Fitting an antibody to a charged helical surface

A helical surface that mixes charged side chains with exposed nonpolar ones poses a chemical problem: a binder must cover the nonpolar patches without leaving the neighbouring charges buried and unpaired. Here the surface belonged to a DNA binding HTH domain-containing protein from Gammaproteobacteria, and the binder was an antibody Fv.

Target sequence: MVTTGSWIQALQAWADQQLSLGNKGILDEATPLFERTLIDIALKHTAGRRRDAANLLGWGRNTLTRKIKELGTTHSTGAKSE

Starting Fv: VH: QVQLQQSGAELVKPGASVKLSCKASGYSFRVFEMNWVRQRPEQGLEWIGWILAFFGNTQYNEKFKGKATLTTDTSSSTAYMQLSRLTSEDSAVYFCARDLTITILDYWGQGTLVTVSA VL: DIVMTQSPATLSVTPGDRVSLSCRASQSVGGFLHWYQQKSHESPRLLIKYADELESGIPSRFSGSGSGSDFTLSINSVEPEDVGVYYCQNTKNEPITFGAGTKLELK

Computed backbone of the complex, before any changes:
């Protein structure tokens, strides 16, 4: 059985190292990584049914679709692929 | 503008190794898995594995364990695949591709041709 | 490994035709089935996610249906630019597997 403290310890060590190196905006990577991880797991538990996965995550019925789109979107002044 | 720019074609002898590169731009490189896919002549697509630069963890198709090794250089936003002990069976085009979610591959590199000739 | 079987292997069509491409999984993949198009000398291009969700930027003549183990990609009015090979992809289980492809060509 994996203890619940192991991923928190890894997060603490990573964050402390980032801030010690003077890096800023560390949530710009941490937040999407966290959300992608949970979205992937919720989709697996619901066989790809996005509304059910959103419900498992405590989100509104359209939130998961919006989050996936936001995660896949890049900044550009012109045409972009999604 | 997500782009995946792969290294140029390789012509190698049996038994050699090659290291292919895939330079990413236009997105947060570390937080999306980079996948590798092989396409042999007149055959379909074979998934090789992925690497997530944030943690450095990997997952391999069992068929490619011992053949392929995935690494990254975060400072240059570049993913690498080393192919070892090459044989003619390894002659193929190799693609890198970004994982959007659950290994849905939304952006692909242009492919790198590897030719193994006796 | 989940084997993805695509049929037909080759489909010859006339522009304007409505066509359907089949993908069958050796065991249920739920909704974890995705479609790609690969034109000659190009990389694959994502068309459809989760069996039926059209990727942004893909023409509306493409659609997908099915669940479990039987899936269909439909083109309701084929255009000459649709020539290429179409692959289905399983993401239910590792290893991730693709079908052998259906080649769409003009008569």
């Amino acid at each position: 059985m994996v203890t619940t403290g192991s991923w928190i310890q890894a997060l603490q060590a990573w964050a402390d190292q980032q801030l010690s190196l003077g890096n800023k905006g560390i949530l710009d990577e941490a937040t999407p990584l966290f959300e992608r991880t949970l979205i992937d797991i919720a989709l697996k538990h619901t066989a790809g049914r996005r509304r059910d996965a959103a419900n498992l995550l405590g989100w509104g019925r359209n939130t998961l679709t919006r989050k996936i789109k936001e995660l896949g979107t890049t900044h550009s002044t012109g045409a972009k692929s999604e | 503008q997500v782009q995946l720019q792969q290294s140029g074609a390789e012509l190698v002898k049996p038994g050699a190794s090659v290291k292919l590169s895939c330079k990413a731009s236009g997105y947060s490189f570390r937080v999306f898995e980079m996948n590798w896919v092989r396409q042999r002549p007149e055959q379909g697509l074979e998934w090789i594995g992925w690497i997530l630069a944030f943690f450095g963890n990997t997952q391999y198709n069992e068929k490619f364990k011992g053949k392929a090794t995935l690494t990254t250089d975060t400072s240059s936003s570049t993913a690498y695949m080393q192919l070892s002990r090459l044989t003619s069976e390894d002659s193929a085009v190799y693609f890198c591709a970004r994982d959007l979610t659950i290994t849905i591959l939304d952006y692909w590199g242009q492919g790198t041709l590897v030719t193994v000739s006796a | 490994d989940i084997v993805m079987t695509q049929s037909p292997a080759t489909l010859s069509v006339t522009p304007g035709d409505r066509v359907s491409l089949s993908c069958r999984a050796s065991q249920s993949v739920g909704g974890f089935l995705h479609w790609y198009q690969q034109k000659s000398h190009e990389s694959p291009r994502l068309l459809i996610k989760y069996a039926d969700e059209l990727e942004s930027g893909i023409p509306s003549r493409f659609s997908g249906s099915g669940s479990g183990s039987d899936f269909t990609l439909s083109i309701n009015s084929v255009e000459p630019e649709d020539v290429g090979v179409y692959y289905c992809q399983n993401t239910k289980n590792e290893p991730i597997t693709f079908g052998a492809g259906t080649k769409l060509e003009l008569k």

All structures and changes in binding were computed, and none was checked by experiment. Binder residues are marked HC (heavy chain) or LC (light chain) and numbered sequentially along each; unmarked residues are the target's. Each variant was built on, and compared with, the best design so far, called the incumbent.

The first variant had tyrosine in place of HC Phe32, which lay against Arg36 and Leu71, and serine in place of HC Phe54, which covered Trp14, Glu29 and Leu33. It was predicted to bind worse. No reliable structure emerged to explain why.

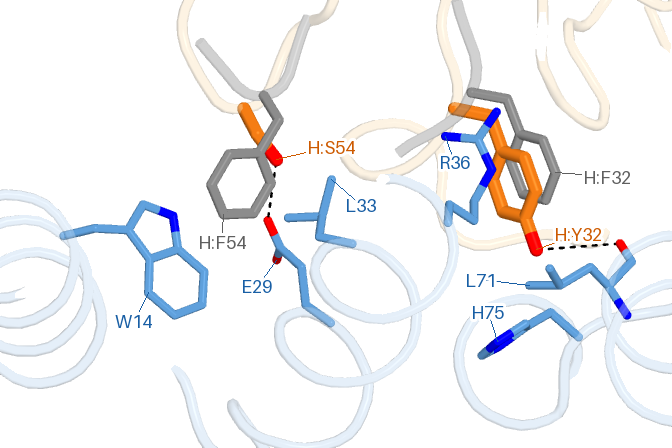
Tyrosine in place of HC Phe32 and serine in place of HC Phe54 near Trp14, Leu33, Arg36 and Leu71, with old side chains gray, new ones orange and target residues blue. Dashes in these pictures mark polar contacts in a single prediction; a bond that most other predictions lack is treated as absent in the text.

Tyrosine in place of HC Phe32, in CDR-H1, was then tried alone and was predicted to be tolerated, without displacing the incumbent. The ring stayed on Arg36, and the tyrosine hydrogen-bonded to the Leu71 backbone. The earlier loss therefore probably involved removing the HC Phe54 ring from its largely nonpolar patch.

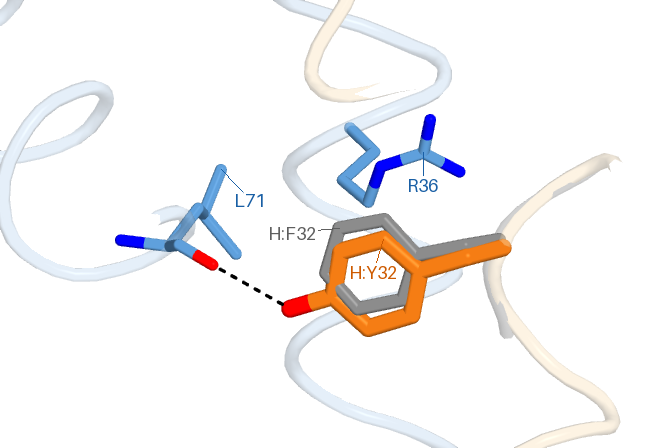
Tyrosine in place of HC Phe32, with Arg36 and Leu71.

The same tyrosine was next paired with serine in place of LC Gly31, a CDR-L1 residue hydrogen-bonded to Ala47, backbone to backbone. The calculation showed no preference, and neither mutation was kept. Serine added contact with Gly48, and LC Asp52 formed a salt bridge with Arg50, to no evident benefit.

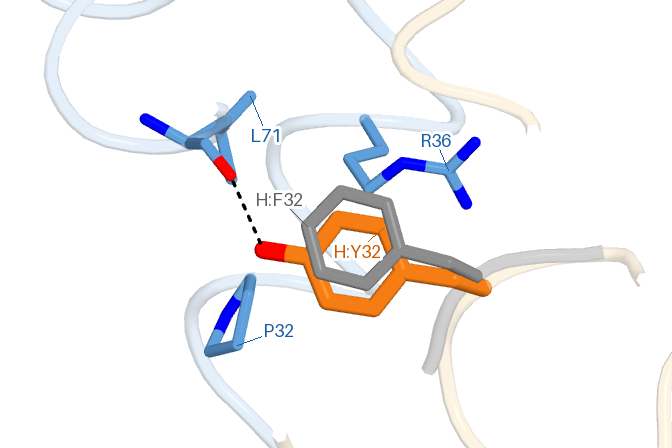
Tyrosine in place of HC Phe32, with Pro32, Arg36 and Leu71.

With glutamate in place of LC Gly31, the backbone partner of Ala47, the modelled interface improved, and this variant became the incumbent. Glutamate kept that bond and reached Gly48 and Arg49, while LC Asp52 paired with Arg50 and HC Val31 met Pro32. Since the serine variant had also gained the Gly48 and Arg50 contacts, the advantage may have come from extending an acidic side chain toward positively charged Arg49.

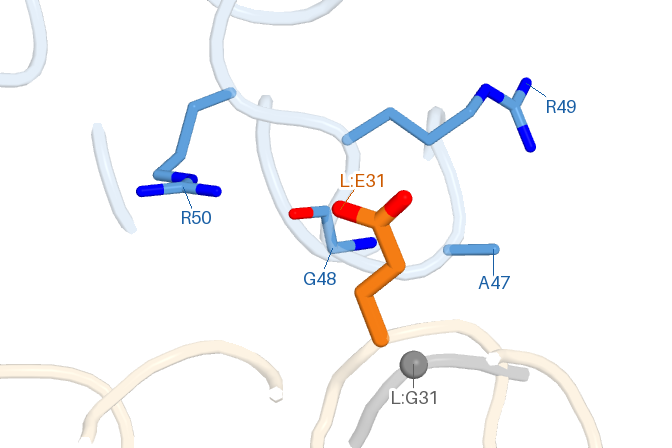
Glutamate in place of LC Gly31, with Ala47, Gly48, Arg49 and Arg50.

Aspartate in place of LC Glu53 shortened a CDR-L2 side chain that formed a salt bridge with Arg50. Predicted binding was about the same, so the incumbent stood. The bridge survived, suggesting that either acid could reach, although HC Ile102 lost its backbone hydrogen bond to Asp40.

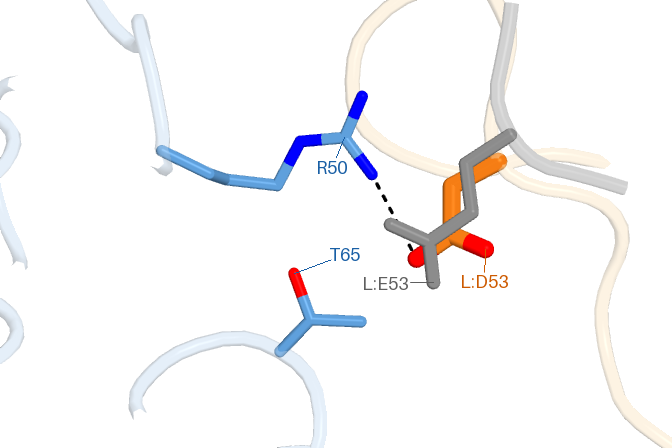
Aspartate in place of LC Glu53, with Arg50 and Thr65.

In CDR-H3, tyrosine in place of HC Arg98 accompanied asparagine in place of HC Leu100. The arginine had bonded to the Gly72 backbone; the leucine had touched Ile68 and held Arg36 through its own backbone. The pair was disfavored by the calculation. Tyrosine retained the Gly72 bond and asparagine contacted Ile68 and Leu71, but Arg36 lost its links to HC positions 99 and 100, a plausible cost.

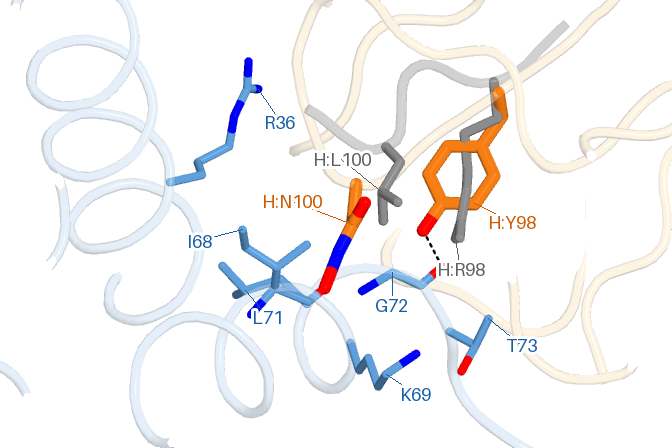
Tyrosine in place of HC Arg98 and asparagine in place of HC Leu100, with Arg36, Ile68, Leu71 and Gly72.

Leucine in place of HC Ile102, which rested on Asp40 and bonded to it through the backbone, was neutral by the score and was not kept. Wider contact, extending to Leu43 and Lys44, may have offset the loss of that bond.

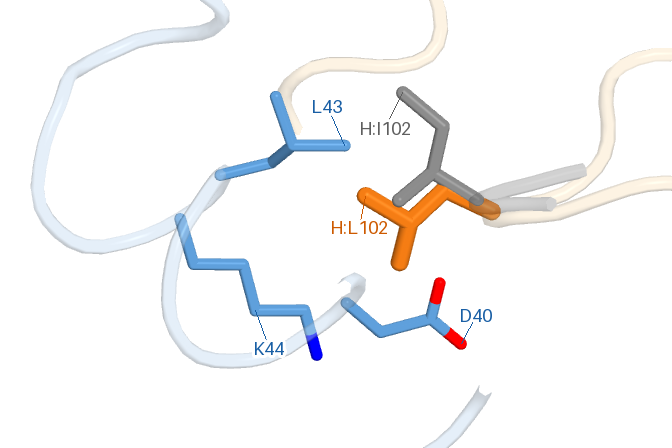
Leucine in place of HC Ile102, with Asp40, Leu43 and Lys44.

Leucine in place of HC Arg30 and tyrosine in place of LC Glu53 changed the salt-bridge partners of Glu29 and Arg50, respectively. Together they were predicted to be severely damaging. Lost charge pairing was a reasonable suspect, but the complex could not be modelled with confidence, and neither mutation was tested alone.

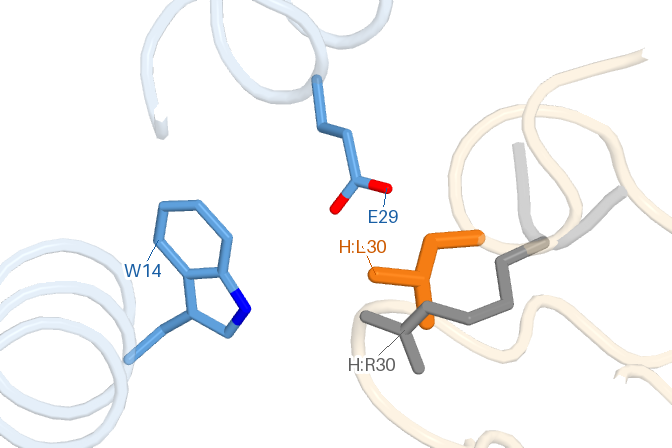
Leucine in place of HC Arg30, with Trp14 and Glu29.

Another variant put threonine in place of both HC Asp99, which held Arg36 by a salt bridge and a backbone hydrogen bond, and HC Ile102, beside Asp40. It was superior by the score and became the incumbent. The salt bridge disappeared, but both backbone bonds remained, HC Thr102 reached Leu43, and LC Tyr50 gained a backbone bond to Arg50. A small polar residue may have suited Asp40 better than isoleucine did, though the credit could not be divided.

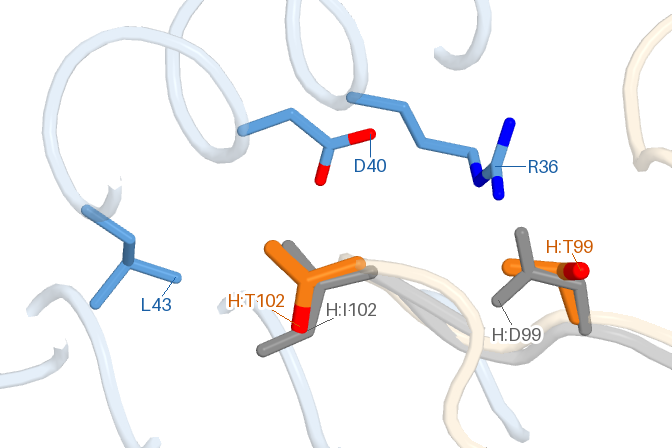
Threonine in place of HC Asp99 and HC Ile102, with Arg36, Asp40 and Leu43.

On this background, aspartate in place of LC Glu53, the partner of Arg50, again left predicted binding essentially unchanged and was set aside. The salt bridge persisted, while the new backbone bond from LC Tyr50 vanished, apparently at little cost.

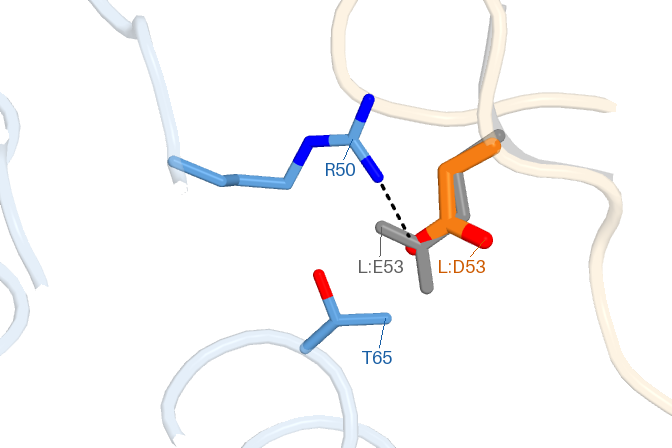
Aspartate in place of LC Glu53, with Arg50 and Thr65.

That aspartate was then combined with valine in place of LC Tyr50, whose ring spanned Leu43 and Arg50. The modelled interface deteriorated. Valine touched Arg50 but not Leu43, and because the aspartate alone had been neutral, loss of the large ring was the likely cause.

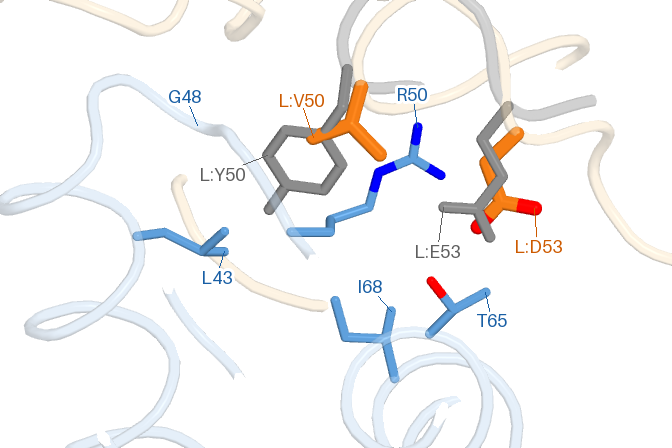
Valine in place of LC Tyr50 and aspartate in place of LC Glu53, with Leu43 and Arg50.

Glycine in place of HC Glu33 came with glutamine in place of HC Tyr107. The glutamate had paired with Arg36 while lying near the like-charged Asp40; the tyrosine had only grazed Gly72. This variant was predicted to bind far worse. Glycine scarcely reached Arg36, glutamine made no lasting contact, and HC Thr99 lost its bond to Arg36. Leaving that arginine without a salt bridge probably mattered, although the mutations were not separated.

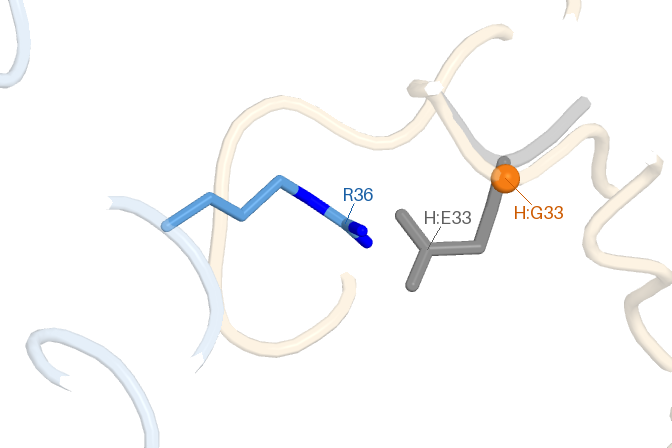
Glycine in place of HC Glu33, with Arg36.

Serine in place of HC Arg98, which bonded to the Gly72 backbone, was inferior by the score. Serine made no steady contact, and although HC Tyr107 took over bonding to Gly72, HC Thr99 released Arg36 and HC Leu100 left Ile68. The arginine may thus have helped to position the loop.

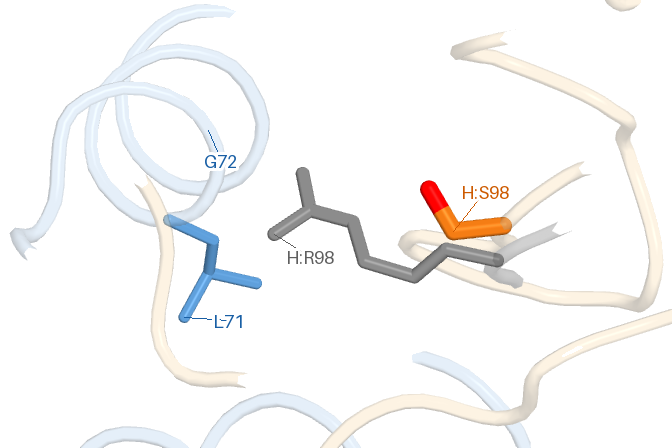
Serine in place of HC Arg98, with Leu71 and Gly72.

Glutamine in place of HC Leu100, which by now covered Ile68 and Leu71, was predicted to be damaging. Glutamine kept only the Ile68 contact, and the backbone bonds from HC positions 99 and 100 to Arg36 were lost. As with asparagine earlier, a polar amide seemed poorly matched to this nonpolar patch.

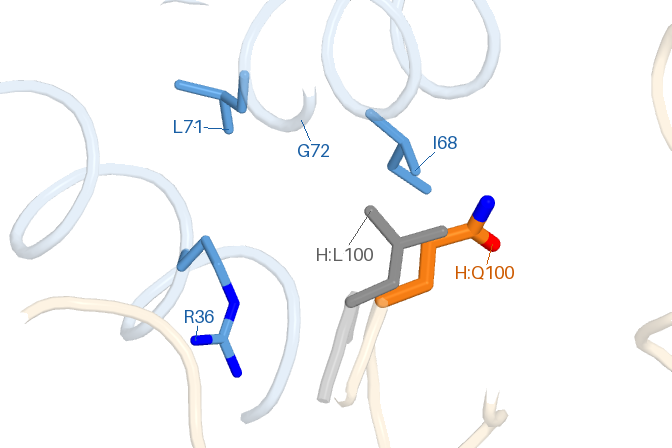
Glutamine in place of HC Leu100, with Arg36, Ile68 and Leu71.

Histidine in place of HC Leu52, a CDR-H2 residue that brushed Leu33, was combined with aspartate in place of LC Glu53, opposite Arg50. The variant was favored by the calculation and became the incumbent. Aspartate kept the salt bridge, and its neutrality alone pointed to histidine or to the combination. The contacts did not explain the gain: histidine only skimmed Leu33 and Arg36, while HC Thr99 and LC Tyr50 lost their backbone bonds.

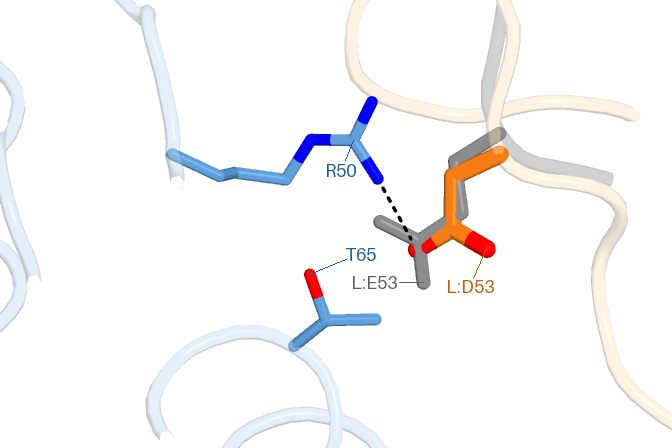
Aspartate in place of LC Glu53, with Arg50 and Thr65.

This last variant was the best overall. Carrying HC His52, Thr99 and Thr102 with LC Glu31 and Asp53, it had a confidently modelled interface and was predicted to bind far better than the starting Fv.

Final Fv: VH: QVQLQQSGAELVKPGASVKLSCKASGYSFRVFEMNWVRQRPEQGLEWIGWIHAFFGNTQYNEKFKGKATLTTDTSSSTAYMQLSRLTSEDSAVYFCARTLTTTILDYWGQGTLVTVSA VL: DIVMTQSPATLSVTPGDRVSLSCRASQSVGEFLHWYQQKSHESPRLLIKYADDLESGIPSRFSGSGSGSDFTLSINSVEPEDVGVYYCQNTKNEPITFGAGTKLELK

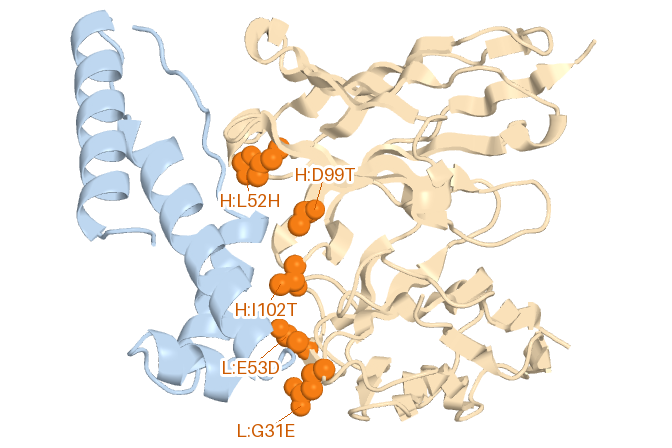
The final complex, with the target pale blue, the binder pale orange and the mutated side chains as orange spheres.

Against this target, the predictions favored complementary charges: arginine at HC 30 for Glu29, glutamate at HC 33 for Arg36, glutamate at LC 31 near Arg49, and acids at LC 52 and 53 for Arg50. Between these, they favored aromatic rings at HC 54 over Trp14 and Leu33 and at LC 50 over Leu43, with leucine at HC 100 on Ile68 and Leu71. Phenylalanine or tyrosine served at HC 32, while HC Val31, HC Phe55 and LC Phe32 supplied packing that was never varied. In CDR-H3, arginine at HC 98 and threonines together at HC 99 and 102 were preferred, as was histidine at HC 52 in CDR-H2 when accompanied by LC Asp53. The changes to avoid, by these calculations, were shrinking the rings at HC 54 and LC 50, placing amides on the Ile68 patch, and stripping charged partners from HC 30, HC 33 and LC 53, though those charges were removed only in double mutants.